# Sequence changes in a minibinder against a transport-associated OB domain protein

The target is a transport-associated OB type 2 domain-containing protein from unclassified Gemmatimonadota, or possibly one domain of it.

Target sequence: MTHEQEEAFDLGDRVAVLNDGRLEQVGAADELYERPASLFVATFVGRANVVRGGGATARALGAHDGEVLVVRPERLRFADAGLPGTVRERRYTGAAAFYQVETERGERLEVLAGPEAARVGDRVYLEPAGVLTFPEERA

Starting binder sequence: MSEEEREEILEKARKVARAVEEALKKGEEPRVEPTLPPDIVFLYINKDGSVYIFRSDGSLVSR

Predicted starting complex, target first:
């Protein structure tokens, strides 16, 4: 999402998401973010970690085969157990920071947490605090 | 993109915005035929009917 998209998102009344020229979903910004109608919408509206089923990461986050999870960065948290990973990047934003966590399989997940929740190089565990689930089917 | 192409895309987007508004006034789900190029992914619709249009790469197509 670009700076221009973020500004338009803040100022307007409705957001319509199109897929291949067809209207996919329309509504208020927060509605599309919280209740996206499809995987396509979920990935275009806001930040998203996309985890496809059938692997260790997906199973650790609660997905079954044939499912795709979308987990927002603010819905992943550092925990005492769960999905293991290594912090590779940290971007300070003031009251919080975005962390890039690499799983043992090399996947990158973005986590929004307190500015001192972790340091680059730390071995951590991730736990979801909410997920969006979609079928893997394609249109 | 030429200015003529941009204006044509904007006019089509305004038609989509009007169709959306009319359907919502009736309490119906909006239905529009595909009229926009497939790389146009995001319409931001204002109350006055004006739109902002974005491509899949996040770049702005002028209003």
């Amino acid at each position: 999402m670009t700076h221009e998209q973020e500004e338009a998102f803040d100022l307007g009344d409705r957001v319509a998401v199109l897929n291949d020229g067809r209207l996919e979903q329309v509504g208020a910004a927060d509605e599309l973010y919280e209740r996206p109608a499809s995987l396509f919408v979920a990935t275009f509206v806001g930040r998203a970690n996309v985890v496809r089923g059938g692997g260790a990461t997906a199973r650790a986050l609660g997905a079954h085969d044939g499912e795709v999870l979308v987990v927002r960065p603010e819905r992943l948290r550092f925990a005492d157990a769960g999905l293991p990973g290594t912090v590779r990047e940290r971007r300070y934003t003031g009251a919080a920071a975005f962390y890039q966590v690499e799983t043992e399989r090399g996947e990158r997940l973005e986590v929004l947490a307190g500015p001192e929740a972790a340091r680059v190089g730390d071995r951590v565990y991730l736990e979801p605090a909410g997920v969006l689930t979609f079928p893997e089917e394609r249109a | 993109m030429s200015e003529e192409e941009r204006e044509e895309i904007l006019e089509k987007a305004r038609k989509v915005a009007r169709a959306v508004e009319e359907a919502l006034k009736k309490g119906e789900e909006p239905r529009v035929e595909p009229t926009l190029p497939p790389d146009i992914v995001f319409l931001y619709i204002n109350k006055d009917g004006s739109v902002y249009i974005f491509r899949s790469d996040g770049s702005l197509v002028s209003r």

All structures and binding outcomes here are computed predictions rather than experimental measurements.

## The binder's loop and the target's G21 turn

The first mutant carries the loop changes P34I and T35V. Binder P34 rests against target G21 and R22, while binder T35 only grazes G21. The calculation favors the mutant, which becomes the current lead. V35 takes over the contacts with G21 and R22, I34 contributes little, and binder L36 gains a backbone hydrogen bond to G21. The loop probably fits this turn better as a whole.

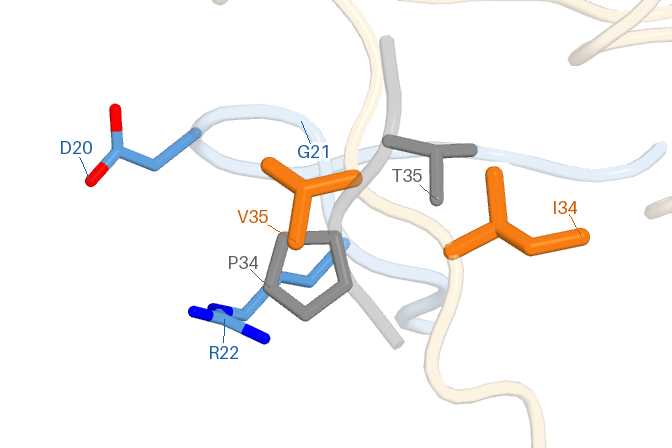
T35V and P34I beside target D20, G21 and R22, with old side chains in gray, new ones in orange and target residues in blue. Each close-up shows one of several predicted models, with close polar atoms joined by dashes; some don't hold up in repeat predictions, and the text doesn't count them.

P30M replaces a loop proline lying against target V26, and N46S replaces a first-strand residue that brushes target L11, G12 and D13. Computed binding goes down sharply, and neither change is kept. No reliable bound arrangement emerges, so contacts cannot explain the result, though the rigid proline may help shape the loop.

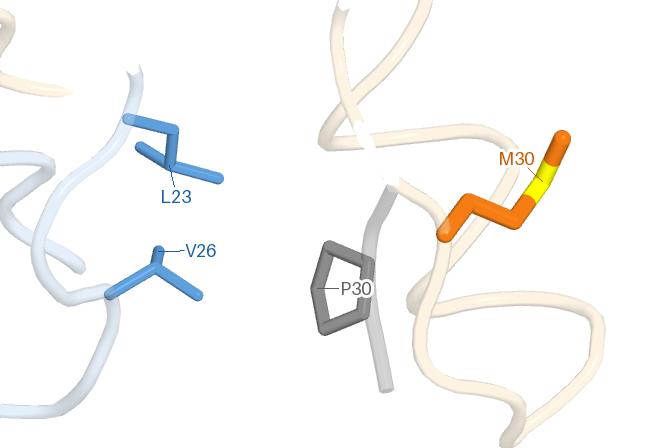
P30M with target L23 and V26.

L36F and V41T alter two residues whose backbones bond to the target, at G21 and L18 respectively. L36 also contacts target L18, and V41 meets target F40 and F44. This mutant is a better predicted binder and becomes the current lead. The backbone bonds persist, F36 covers both L18 and G21, and T41 retains F44. Binder I40 gains contact with target L18, and binder F42 with target M1 and V15, although some contacts elsewhere lapse, including the backbone bond from binder I45 to target D13. Fuller nonpolar packing plausibly outweighs those losses.

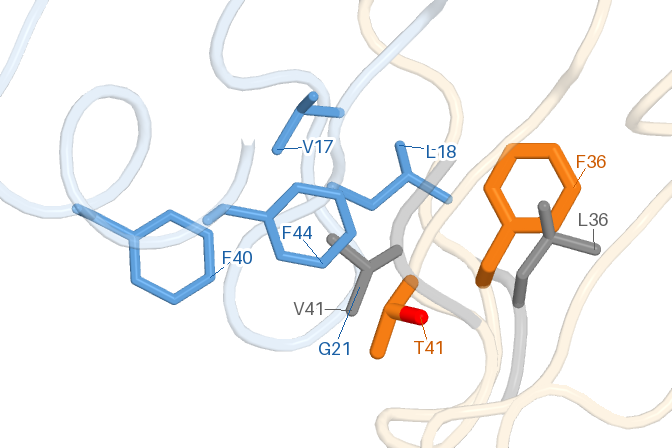
V41T and L36F among target L18, G21, F40 and F44.

## The paired strands and the binder's helix

V20F enlarges a helix residue that touches target V26. It comes with Y44L, replacing a tyrosine that contacts target F9, D13 and V15 and hydrogen-bonds to D13 and the D10 backbone. The modelled interaction gets weaker, so the current lead stands. F20 now also reaches target R14, which binder L24 loses, and L44 sits against target A8 and G12 without the hydrogen bonds. Binder I40 also leaves target L18. Crowding by F20 is one possible cause, but this pair does not separate the two changes.

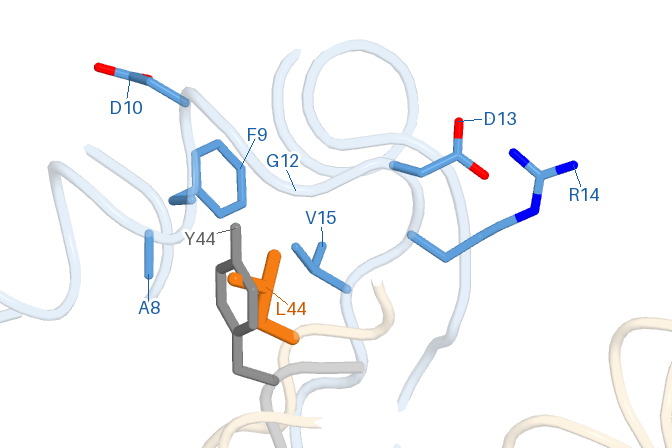
Y44L with target A8, F9, D10, G12, D13 and V15.

The next mutant combines I34T, at a residue that skims target G21, with L43R. Binder L43 lies against target A16 and L18 and pairs with the A16 backbone. The calculation strongly disfavors the combination, and it is dropped. The binder docks differently, with T34 making no lasting contact and R43 reaching target Q5, F9, V15 and F44. A long, charged side chain probably suits the original nonpolar site poorly.

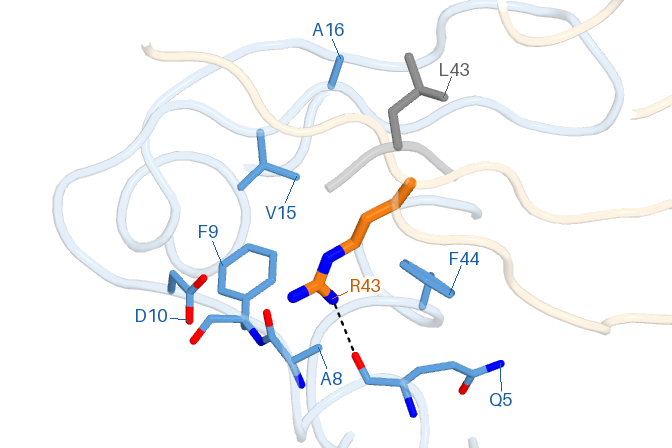
L43R with target Q5, F9, V15, A16 and F44.

V20I and I34L are conservative changes at residues that touch target V26 and graze target G21, respectively. The result is a poorer predicted binder and is not kept. Both new side chains make the same contacts as before, but binder F42 loses target M1, and binder Y44 and K47 lose their polar links to target D10. Small differences in shape may shift distant parts of the interface.

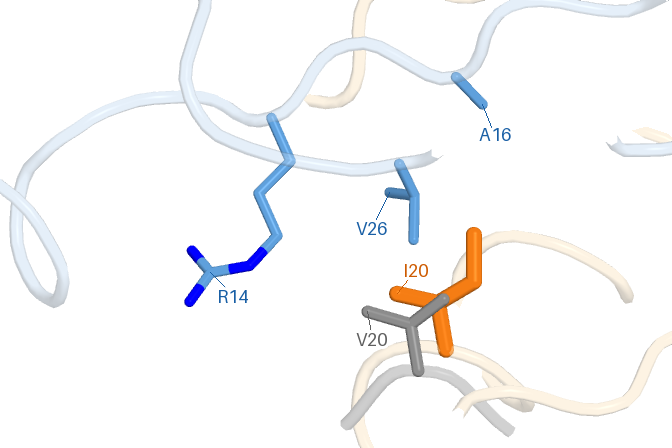
V20I near target R14, A16 and V26.

R6E and E11R reverse two helix charges that have no stable contact with the target, while N46R replaces a residue lightly touching target D13. Computed binding goes up, and all three changes enter the current lead. R46 settles against D13, although binder K47 loses its salt bridge to target D10 and binder L43 loses contact with target L18. A positive side chain plausibly suits this acidic loop, but the helix changes could also contribute.

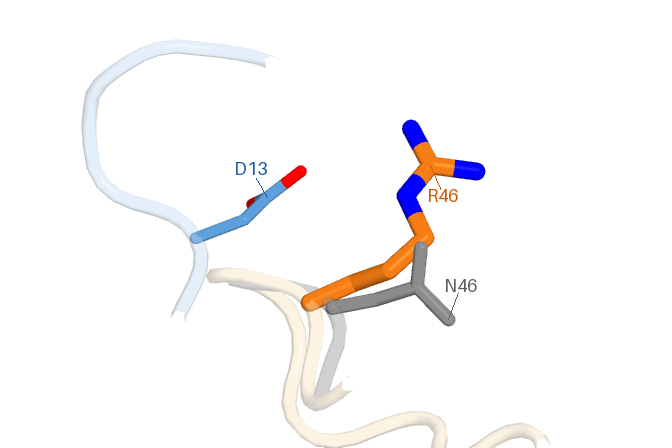
N46R beside target D13.

I9V and R14E affect binder helix positions outside the interface. Predicted binding is essentially unchanged, and the current lead is retained. Neither new residue engages the target, and the loss of contact between binder K47 and target G12 appears to cost little.

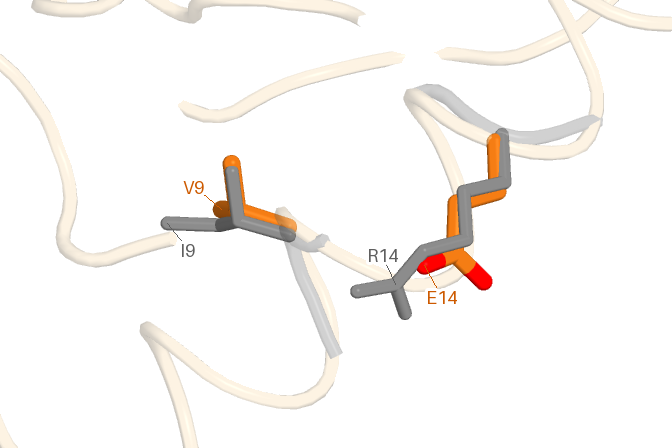
Binder changes I9V and R14E, with no target residue near enough to draw.

F36N, L43I and G58N are tested together. Binder F36 covers target L18 and G21, L43 lies against target A16 and pairs with its backbone, and G58 brushes target Q5. The mutant is a much poorer predicted binder and is discarded. The calculation finds no dependable placement for it. Losing the aromatic ring or introducing branching near the backbone at position 43 could each disturb the packing, and an effect of G58N cannot be excluded.

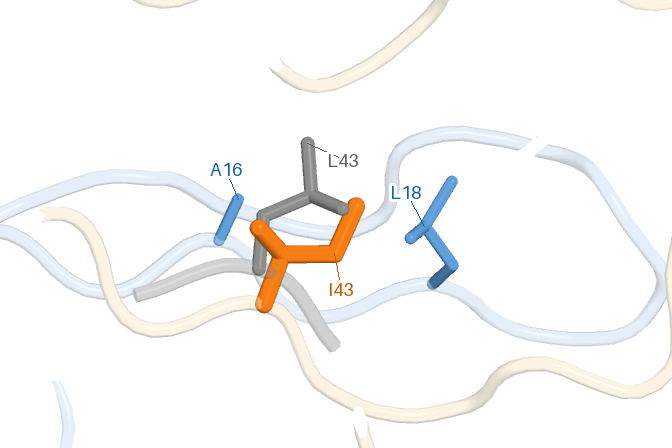
L43I with target A16 and L18.

F42L and I45K both lie in the binder's first strand. F42 contacts target M1, Q5, V15 and F44, while I45 rests on target R14 and bonds to its backbone. The calculation disfavors this pair, leaving the current lead in place. The binder adopts another position, with L42 against target A16 and K45 bonded to target L18, N19 and D20. The smaller leucine may anchor the strand less well, and lysine may be unwelcome beside the target's positive R14.

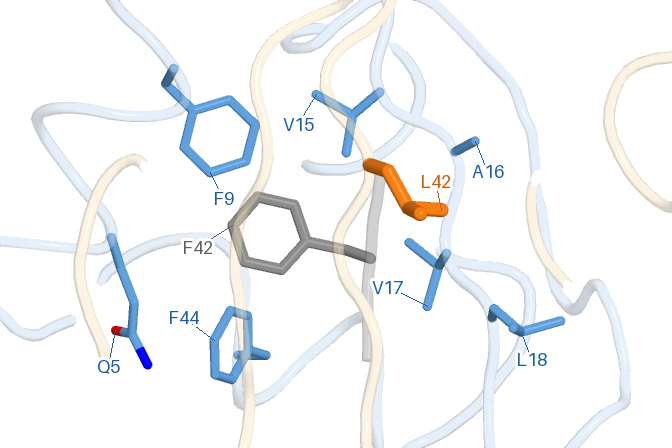
F42L with target Q5, F9, V15, A16 and F44.

L43M changes the leucine facing target A16, and K47F replaces a lysine that touches target G12 and hydrogen-bonds through its backbone to target D13. The modelled interaction gets far weaker, and both changes are rejected. No trustworthy complex is available to inspect. Flexible methionine may fit less well than leucine, or the acidic loop may be a poor setting for phenylalanine.

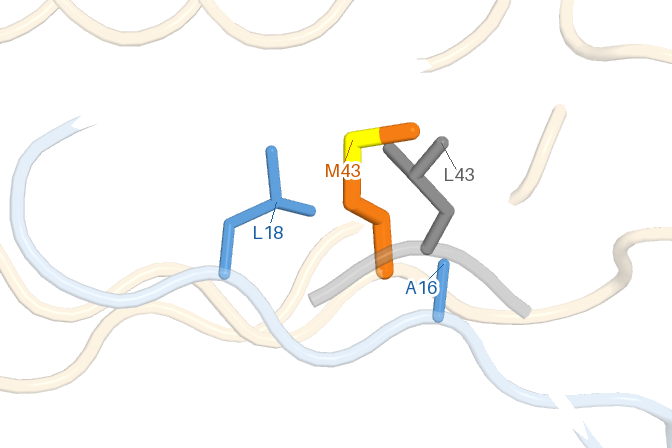
L43M beside target A16 and L18.

## The binder's outer surface

The binder changes I9V and R14E return with A19V, all at helix positions lacking steady target contacts. Computed binding stays about level, and none is adopted. The new residues remain off the interface, and binder K47 again loses target G12 with little apparent consequence.

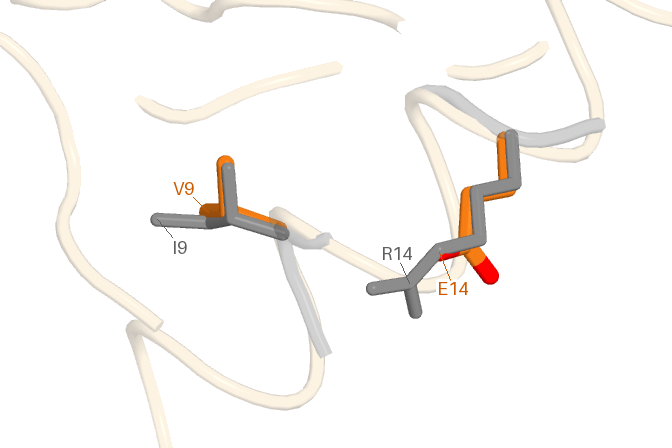
Binder changes I9V and R14E, with the target too distant to be shown.

I9V and A19V are next combined with the loop change E33D, and none of the original residues consistently touches the target. The calculation shows no clear preference, so the current lead stays. D33 just reaches target R22, apparently too lightly to matter despite their opposite charges.

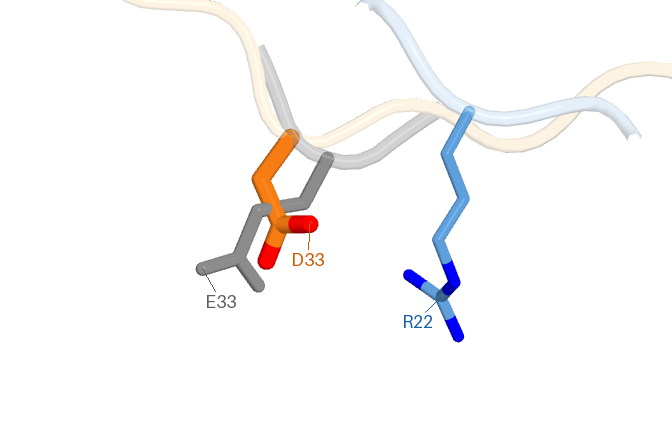
E33D near target R22.

E7R and A19V alter two helix residues that are also clear of the target. The mutant is about as good a predicted binder as the current lead and is not carried forward. Neither replacement forms a lasting contact, which probably explains the indifference.

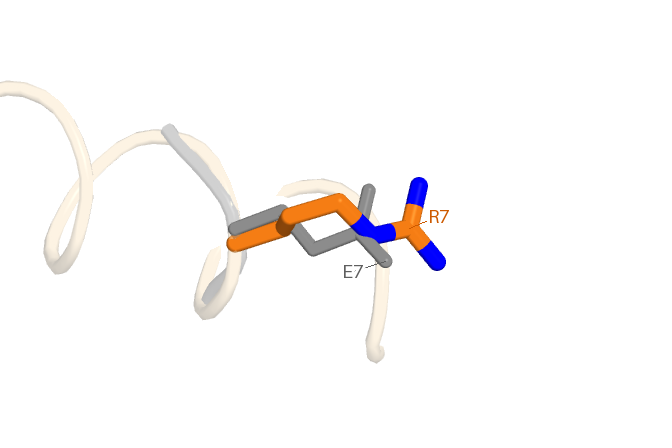
E7R, with no target residue within drawing range.

## The binder's strands and adjoining loops

P38Y replaces a loop proline that skims target D20 and G21, and F54N replaces a second-strand residue that grazes target Q5. Computed binding goes down steeply, and the current lead is unchanged. Y38 rests against D20, N54 has no stable contact, and binder Y44 loses its hydrogen bond to the target D10 backbone. These modest differences, accompanied by some gains elsewhere, do not explain so large a drop. The original residues may support the binder's own fold.

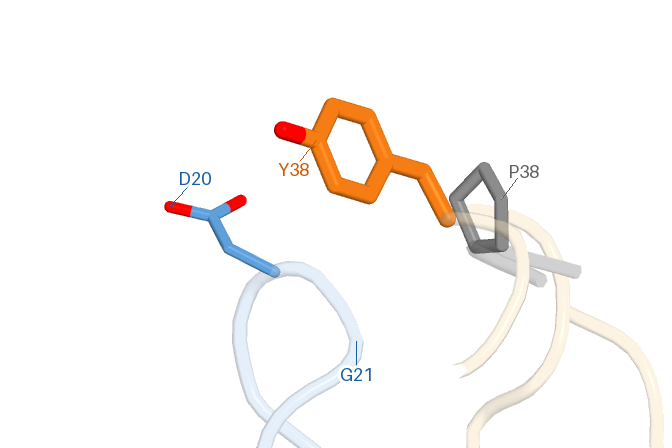
P38Y beside target D20 and G21.

Y44L is now combined with I53V and S62G. Binder Y44 contacts target F9, D13 and V15 and hydrogen-bonds to D10 and D13, whereas binder I53 and S62 have no steady partners on the target. The modelled interaction gets stronger, and this mutant becomes the current lead. L44 touches F9 and D13 without hydrogen bonds, while V53 and G62 stay off the interface, so their contacts do not explain the gain. Because Y44L also appears in the disfavored mutant with V20F, the outcome seems to depend on the surrounding sequence, perhaps including R46.

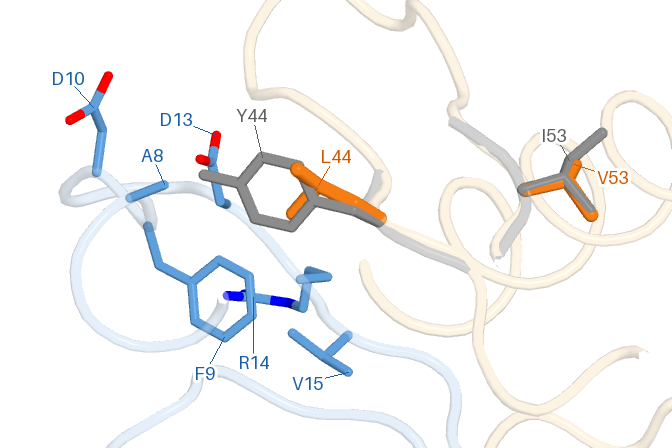
Y44L and I53V with target F9, D10, D13 and V15.

## The interface as a whole

The best design is this last mutant, a far better predicted binder than the start, with a confidently modelled interface. It carries R6E, E11R, P34I, T35V, L36F, V41T, Y44L, N46R, I53V and S62G.

Final binder sequence: MSEEEEEEILRKARKVARAVEEALKKGEEPRVEIVFPPDITFLLIRKDGSVYVFRSDGSLVGR

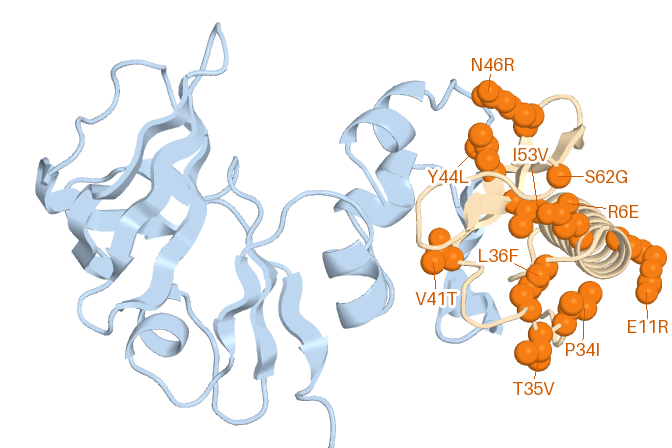
The final complex, with the target in pale blue, the binder in pale orange and side chains that differ from the start as orange spheres.

The predictions favor a binder that pairs a strand with the target's own, through backbone bonds from binder T41, L43 and I45 to target L18, A16 and R14. Binder F36 extends this pairing to target G21. Since every mutant combines changes, preferences at single positions remain inferences.

The favored side chains are mostly nonpolar. Phenylalanine at binder position 36 covers target L18, and another at 42 fills the site formed by target M1, Q5, F9, V15 and F44. Leucine suits position 43, isoleucine 45 and valine 35, while 41 accepts threonine and 44 can do without tyrosine's hydroxyl. Compact V20 and P30 on the binder meet target V26. At the target's acidic loop, the predictions favor basic residues: binder R46 forms salt bridges with target D10 and D13 in the final model, with binder K47 alongside.

The calculation disfavors mutants that replace binder L43, enlarge V20, remove the prolines at 30 or 38, or give up the phenylalanines at 36, 42 or 54. Lysine at 45 and phenylalanine at 47 likewise appear only in poorer predicted binders. The changes tried at binder positions 7, 9, 14, 19 and 33 make little difference to computed binding.